Interviewer: We have a nanobody and its target, the iron-sulfur cluster insertion protein ErpA from an Actinomycetota bacterium, possibly just one domain of it. Residues are numbered sequentially along each chain, with no antibody numbering scheme.

The target is: MSETLTHTVDLTEVARDKVRALIEAEANEELRLRIEVKTGGCSGFIYQLFFDEELSESDAVRDFNGVQVVVDMKSVPYLDGASIDYEDTIQKQGFTIDNPNAQSTCACGDSFG

The starting nanobody is: QVQLVESGGGLVQPRGSLRLSCAASGFTVSKVNVSWYRQAPGKEREMVSTIGWLLNEKNYSDSVKGRFTISRDNAKNTVYLHMNSLKPEDTAVYYCNARVGSREPWGQGTQVTVSS

Predicted starting complex, target first:
Amino acid sequence: MSETLTHTVDLTEVARDKVRALIEAEANEELRLRIEVKTGGCSGFIYQLFFDEELSESDAVRDFNGVQVVVDMKSVPYLDGASIDYEDTIQKQGFTIDNPNAQSTCACGDSFG
Amino acid sequence: QVQLVESGGGLVQPRGSLRLSCAASGFTVSKVNVSWYRQAPGKEREMVSTIGWLLNEKNYSDSVKGRFTISRDNAKNTVYLHMNSLKPEDTAVYYCNARVGSREPWGQGTQVTVSS
Repeated sequence: MSETLTHTVDLTEVARDKVRALIEAEANEELRLRIEVKTGGCSGFIYQLFFDEELSESDAVRDFNGVQVVVDMKSVPYLDGASIDYEDTIQKQGFTIDNPNAQSTCACGDSFG
Repeated sequence: QVQLVESGGGLVQPRGSLRLSCAASGFTVSKVNVSWYRQAPGKEREMVSTIGWLLNEKNYSDSVKGRFTISRDNAKNTVYLHMNSLKPEDTAVYYCNARVGSREPWGQGTQVTVSS
């Protein structure tokens, strides 16, 4: 391993624990949490968050106590300082993204400009 | 063995409605992100709508926002695109797409034609 790229996206303890539980339920230790930025949505960009088994040379990786978060290098600038959290309330259960780089957020909450 | 199949396209009058289906086999739609794209003749393929799993959110392009709705039926392992208030500009081949681990299956596409 000659070089490991990194990023600044944070994963909260709550989110990390949830990701670990989901990966364990899949019984696949090669799964990593990937976040990507794509064009689309009402504000011009959207997040995509999913599990991925693959890494490429251009991926940046951070480890959170055995849970790895992967960001492709094209997405890294859009996610600088962002945080992945998990909300577990009676009204809402799901991951959320807090991104200080967002200038606006669509009414749906998952796109930014 | 991972496969997506689109259906529900056809010829429809302006201001009409259609429901497109994206049926999945070999994986569960409830655990992946699924997107609809379209491609009109002579144009690039563009994102229309996406439905997420972990973020549990729905997104739409500006050109379809307020007219199209994406939904997921986990029991039928199918994602739908409900298209209302159709315009001639919506004429295209519609594709669904998913990210399944390292694979990114696409359907064969379904033609939607809105006559003017």

How does it sit?

Designer: Every structure and every verdict on binding here is a prediction, not a measurement. The nanobody lies across the target strand running from Ile46 to Asp52. In CDR2, Leu54 rests against target Leu49, Phe50, Phe51 and Phe95, and forms a backbone-to-backbone hydrogen bond with Phe95. Its neighbor Leu55 meets target Tyr47, Leu49, Phe95 and Ile97. In CDR1, Lys31 forms a salt bridge with target Glu26, and Asn33 hydrogen-bonds to the backbone of target Leu49. CDR3 reaches target Phe50, Glu36 and Glu54. This design is our reference until a variant scores above it.

Interviewer: What does Gly101→Ser do in CDR3?

Designer: It scores level with the reference and is not kept. Glycine only grazes target Asp52, while serine brushes Phe51, Asp52 and Glu53. A small side chain apparently fits here without finding a firm partner.

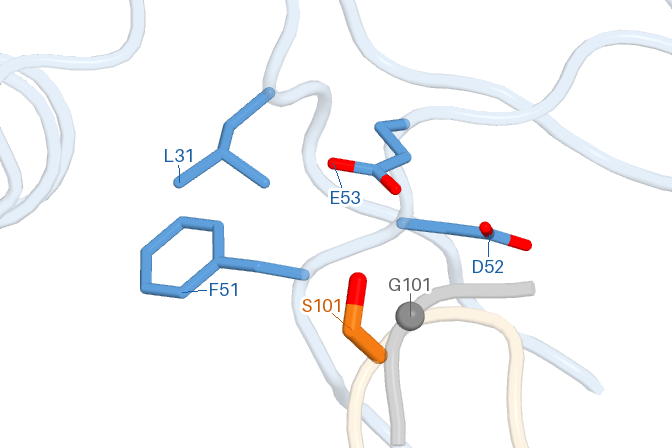
Gly101→Ser near target Phe51, Asp52 and Glu53, with the old side chain in gray, the new one in orange and target residues in blue. Throughout, dashed lines are the polar contacts of just the one model drawn; the text follows the consensus of the predictions, so the two can differ.

Interviewer: And Arg99→Gly, in the same loop?

Designer: That comes out behind in the prediction. Arginine lies against target Phe50 and forms a salt bridge with Glu36, though it also sits near the positive charges of target Arg34 and Lys38. With glycine, no reliable pose emerges. Losing the cover over Phe50, or loosening the loop, could be responsible.

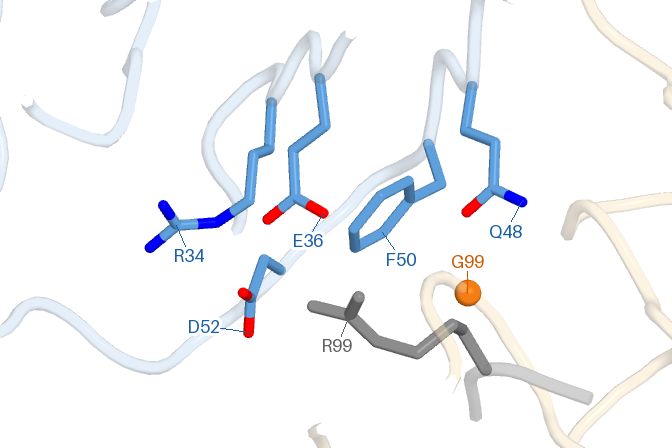
Arg99→Gly with target Arg34, Glu36 and Phe50.

Interviewer: How about Thr50→Asp in CDR2?

Designer: The prediction is about even, so threonine stays. Both side chains hydrogen-bond to target Gln48, and the added charge brings no evident benefit.

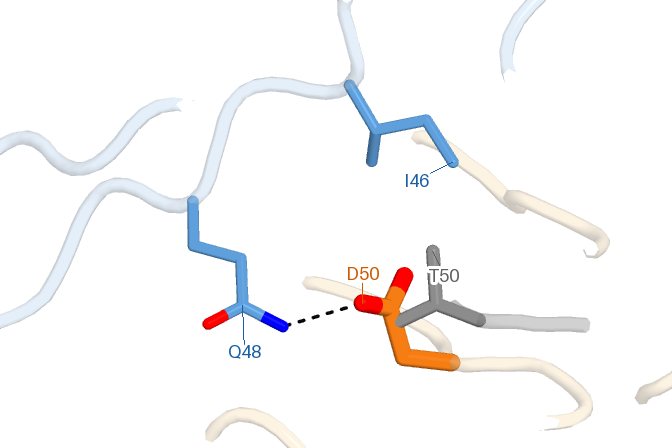
Thr50→Asp beside target Ile46 and Gln48.

Interviewer: What happens with Arg99→Leu?

Designer: It scores about the same as the reference, which stands. Leucine gives up the salt bridge and the nearby repulsion, but keeps the contact with target Phe50 and adds Gln48. The pose shifts, and binder Ser35 and Asp62 gain hydrogen bonds to target Gln48 and Ser43, respectively. Set beside glycine, this suggests that covering Phe50 matters more than carrying a charge.

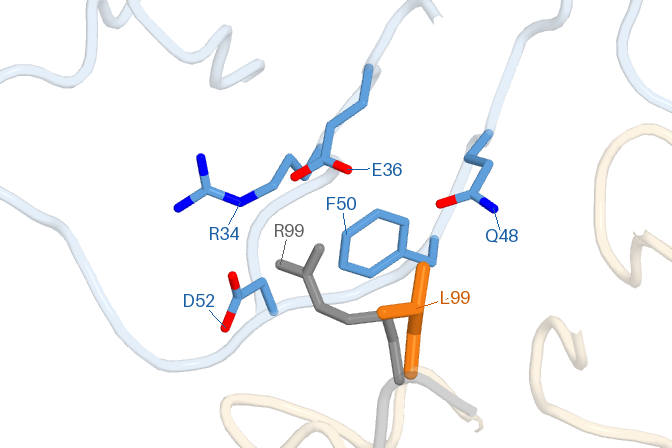
Arg99→Leu among target Glu36, Gln48 and Phe50.

Interviewer: And Leu55→Met in CDR2?

Designer: This variant scores above the reference and takes its place. Methionine meets the same target residues as leucine, Tyr47, Leu49, Phe95 and Ile97, while the pose shifts. Its longer, unbranched chain may adapt better to that hydrophobic surface, but the contacts alone don't explain the gain.

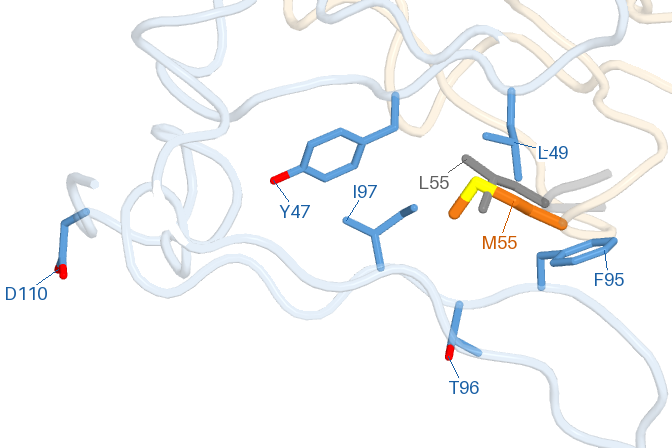
Leu55→Met with target Tyr47, Leu49, Phe95 and Ile97.

Interviewer: On that background, what does Arg99→Lys do?

Designer: It makes no real difference, and arginine remains. In the current pose, arginine's contact is with target Phe50, and lysine does the same job. Both have a stretch of nonpolar carbons that can lie against an aromatic ring, much as leucine can.

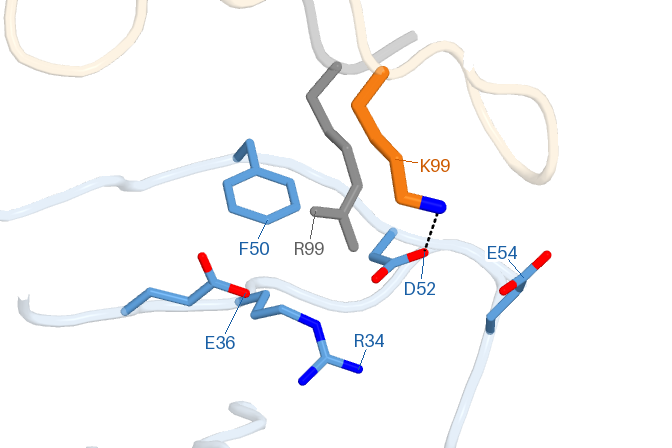
Arg99→Lys near target Glu36, Phe50 and Asp52.

Interviewer: What about Ser35→Arg/Trp53→His/Asn59→Leu/Ser102→Asn, all together?

Designer: The combination scores below the reference and is dropped. Beforehand, Ser35 in CDR1 grazes target Gln48, Trp53 and Asn59 in CDR2 rest on target Phe51 and Ile46, and Ser102 in CDR3 meets target Glu53 and Glu54. Afterward, the model cannot place the nanobody with confidence. Arginine might crowd the interface, or histidine might cover Phe51 less well, but no single mutation can be blamed.

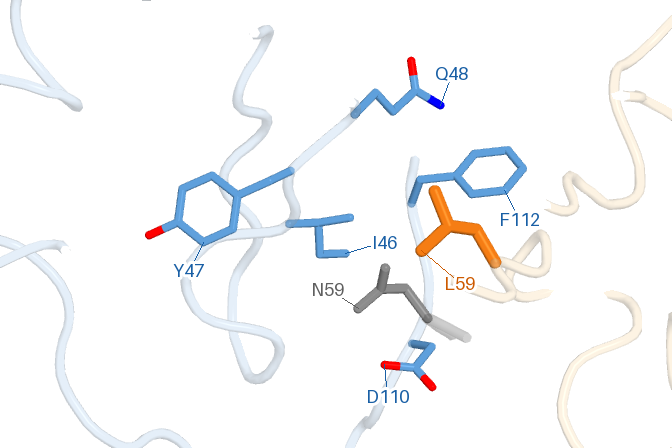
Asn59→Leu, one of this variant's mutations, near target Ile46, Tyr47 and Asp110.

Interviewer: How does Ser35→Glu fare alone?

Designer: It ties with the reference, more or less, and is not carried forward. Where serine only skims target Gln48, glutamate forms a salt bridge with target Lys38, and binder Tyr37 gains a hydrogen bond to that lysine too. The cost of stripping water from the charged groups may cancel what the new bonds offer.

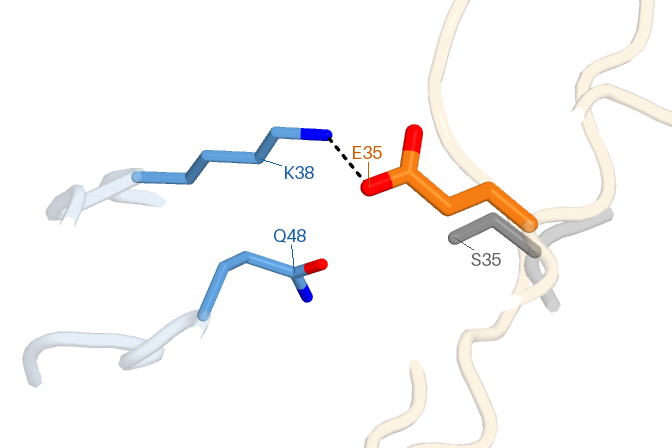
Ser35→Glu with target Lys38 and Gln48.

Interviewer: And Leu54→Arg in CDR2?

Designer: It comes out far behind in the prediction. Leucine nestles among target Leu49, Phe50, Phe51 and Phe95, with its backbone bonded to Phe95. The arginine variant has no dependable pose. The likely problem is forcing a long, charged side chain into a hydrophobic site.

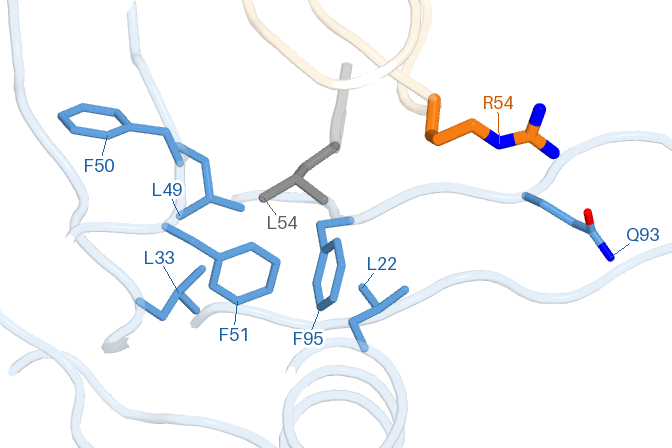
Leu54→Arg, laid onto the earlier design's pose, among target Leu49, Phe50, Phe51 and Phe95.

Interviewer: What does Asn56→Gly do, just along the loop?

Designer: That variant scores below the reference, so asparagine stays. Asn56 hydrogen-bonds to the backbone of target Gln93, whereas glycine makes no consistent contact. That bond plausibly helps pin CDR2 beside the hydrophobic site, and glycine may also make the loop floppier.

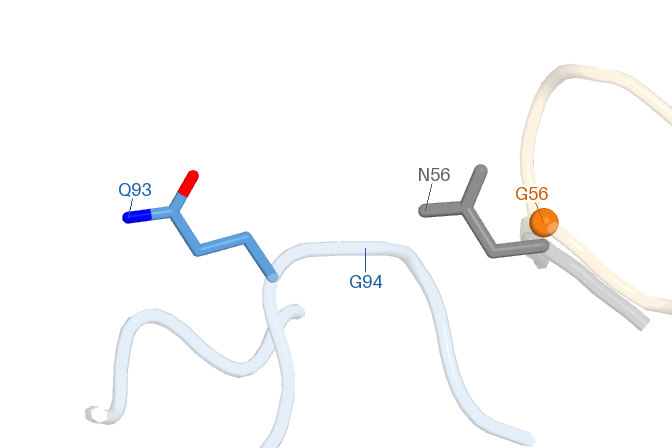
Asn56→Gly next to target Gln93 and Gly94.

Interviewer: How about Ser35→Asn/Leu54→Val/Arg99→Asn/Gly101→Glu?

Designer: It scores far below the reference. Ser35 and Gly101 have only glancing contacts to lose, but Leu54 fills the hydrophobic site and Arg99 covers target Phe50. With all of these changed, the pose becomes uncertain. Valine may be too short, and glutamate would sit near the target's acidic Asp52 and Glu53, though this variant cannot separate the causes.

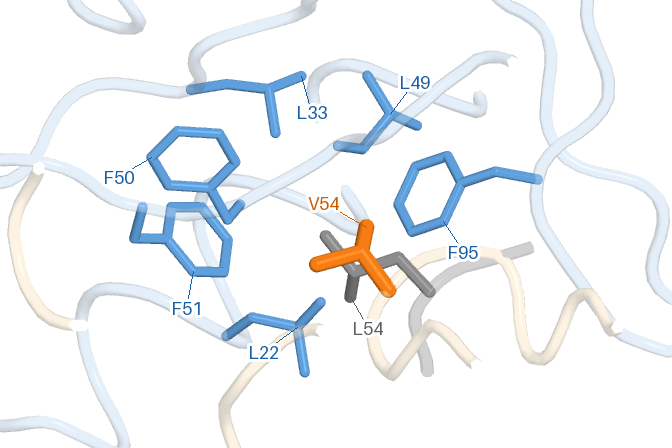
Leu54→Val, one of this variant's mutations, with target Leu49, Phe51 and Phe95.

Interviewer: And Glu57→Thr in CDR2?

Designer: It comes out ahead in the prediction and becomes the reference. Glutamate only brushes target Tyr47. Threonine sits against target Asp110 and hydrogen-bonds to it. The pose shifts, bringing binder Met55 against Asp110 too, and binder Met47 and Thr50 against target Ile46. A short, neutral hydrogen-bond donor probably suits that aspartate better than another negative charge.

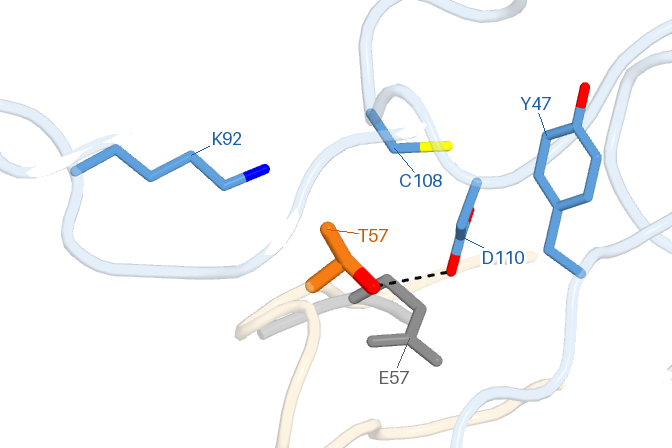
Glu57→Thr near target Tyr47, Cys108 and Asp110.

Interviewer: What about Asn33→Asp in CDR1?

Designer: This scores above the reference, and we keep it. Asparagine's hydrogen bond to the backbone of target Leu49 disappears, and aspartate only lightly touches Gln48 and Leu49. Meanwhile, binder Arg99 gains contact with target Gln48. The negative charge might help position that arginine, but these contacts give no clear explanation.

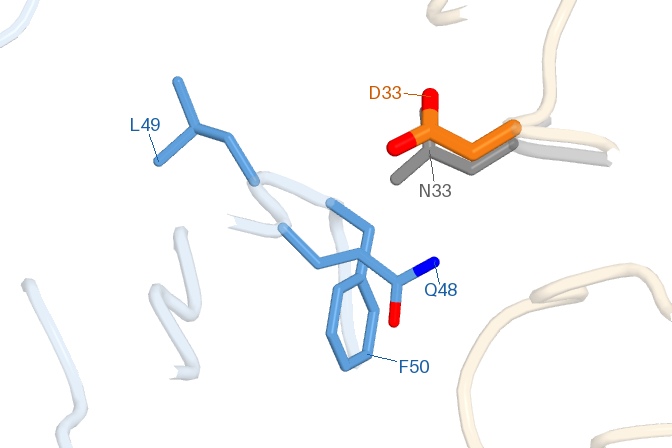
Asn33→Asp beside target Gln48, Leu49 and Phe50.

Interviewer: And Asp33→Arg at that same position?

Designer: It falls far behind in the prediction, leaving aspartate in place. The light contacts with target Gln48 and Leu49 give way to a complex with no trustworthy pose. Since both asparagine and aspartate fit, arginine may be too large, and its charge could also repel binder Arg99.

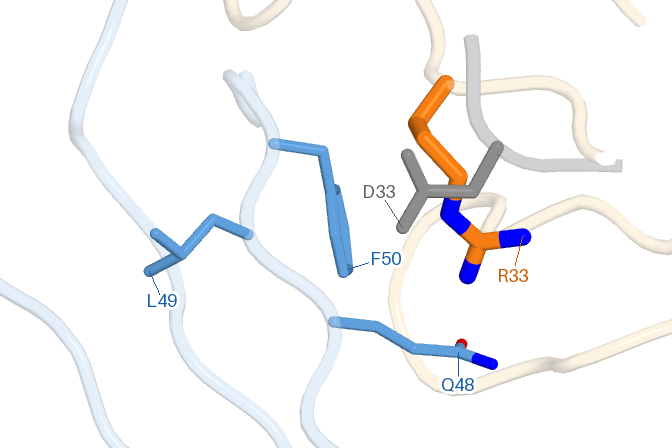
Asp33→Arg with target Gln48, Leu49 and Phe50.

Interviewer: What happens with Val34→Ile/Gly52→Thr/Trp53→Tyr/Lys58→Glu?

Designer: Together they come out ahead in the prediction, and all join the reference. Position 34 in CDR1 has no lasting target contact either way. In CDR2, Thr52 grazes target Asp110, where glycine had no regular partner. Tyr53 brushes target Leu22 and Phe51, whereas tryptophan lay firmly against Phe51. Position 58 skims target Cys108 before and after.

Elsewhere, binder Asp33 gains a hydrogen bond to target Gln48, while binder Met47 loses its contact with target Ile46, and Met55 its contact with target Phe95. The group may subtly reshape the loops, but no individual mutation can take the credit.

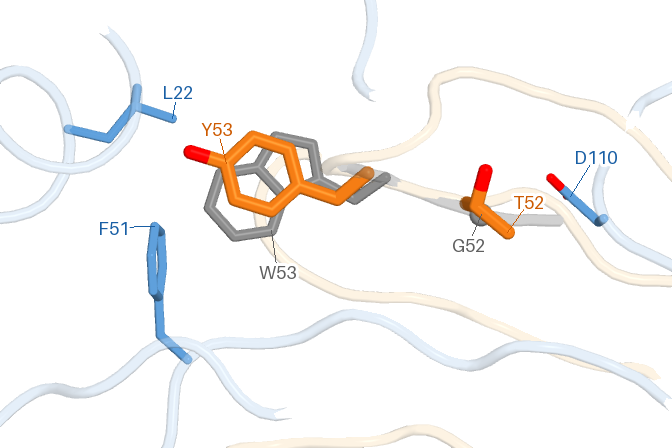
Trp53→Tyr and Gly52→Thr with target Leu22, Phe51 and Asp110.

Interviewer: How does Gly101→Ile do in CDR3?

Designer: It scores below the reference and is set aside. Glycine lies lightly along target Phe50, Phe51 and Asp52. Isoleucine presses against target Glu53, but binder Asp33 loses its hydrogen bond to target Gln48, and binder Ser102 its backbone hydrogen bond to target Asp52. Since serine is tolerated earlier, the branched bulk probably nudges the loop out of position.

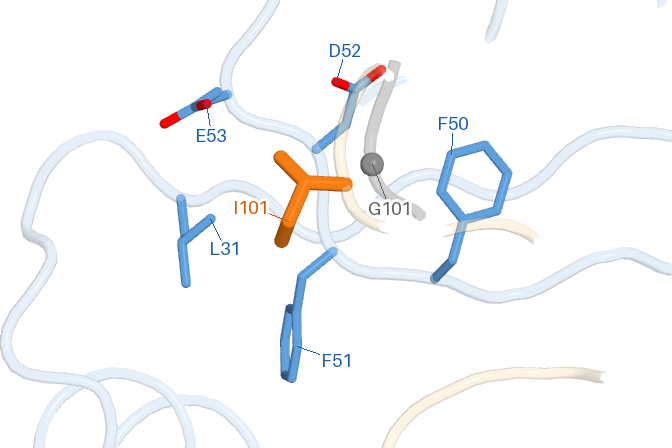
Gly101→Ile near target Phe51, Asp52 and Glu53.

Interviewer: And Asp33→Asn, restoring the original residue?

Designer: It comes out behind in the prediction, so aspartate stays. Asparagine keeps the hydrogen bond to target Gln48 and regains the one to the backbone of Leu49, and binder Met55 picks up target Tyr47. However, binder Arg99 leaves Gln48, forming a salt bridge with target Glu36 close to the like-charged Arg34. Aspartate is thus favored in both backgrounds, perhaps through its effect on Arg99, even though asparagine bonds more extensively.

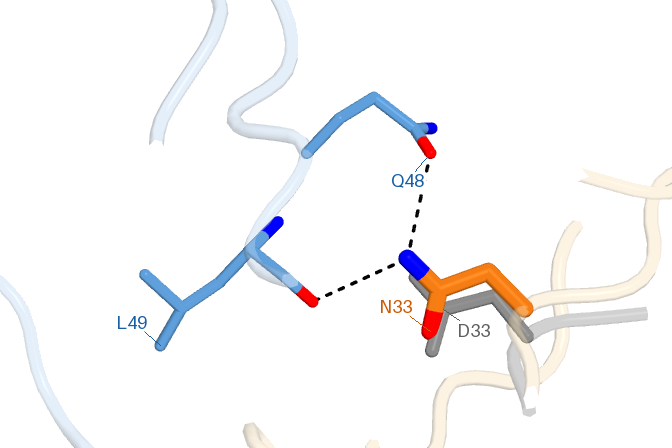
Asp33→Asn beside target Gln48 and Leu49.

Interviewer: Which design is best overall?

Designer: The one carrying Asn33→Asp/Val34→Ile/Gly52→Thr/Trp53→Tyr/Leu55→Met/Glu57→Thr/Lys58→Glu. It scores far above the start, and its interface is predicted with confidence.

Its sequence is: QVQLVESGGGLVQPRGSLRLSCAASGFTVSKVDISWYRQAPGKEREMVSTITYLMNTENYSDSVKGRFTISRDNAKNTVYLHMNSLKPEDTAVYYCNARVGSREPWGQGTQVTVSS

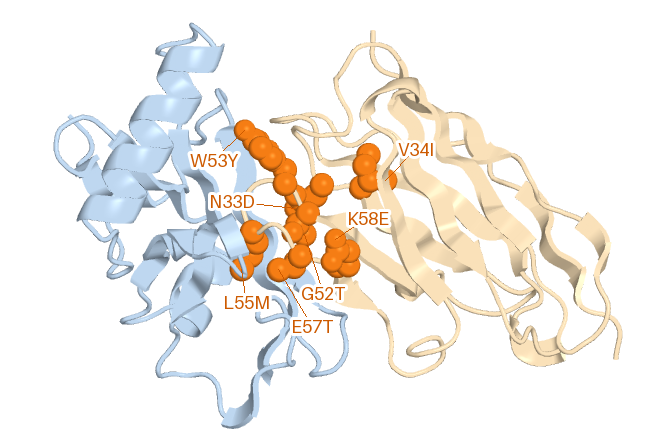
The whole final complex, with the target in pale blue, the binder in pale orange and side chains that differ from the start as orange spheres.

Interviewer: So what does this target want from a binder?

Designer: The predictions favor a hydrophobic core in CDR2. Leucine at 54 fits among target Leu49, Phe50, Phe51 and Phe95, and methionine at 55 reaches target Leu49, Ile97 and Asp110. Neutral polar side chains secure the edge: Asn56 bonds to the backbone of target Gln93, while Thr57 and Asn59 bond to target Asp110.

Position 33 does best with aspartate facing target Gln48. Position 99 appears to need enough side chain to cover target Phe50, with arginine, lysine and leucine all serving. Position 101 is best left small, preserving the backbone bond from binder Ser102 to target Asp52. Binder Lys31 and Glu104 form salt bridges with target Glu26 and Lys38, though neither is varied here.

The predictions disfavor arginine at 33 or 54, glycine at 56 or 99, and a bulky isoleucine at 101. They also caution against valuing a bond for its own sake, since an added salt bridge or hydrogen bond does not necessarily improve predicted binding.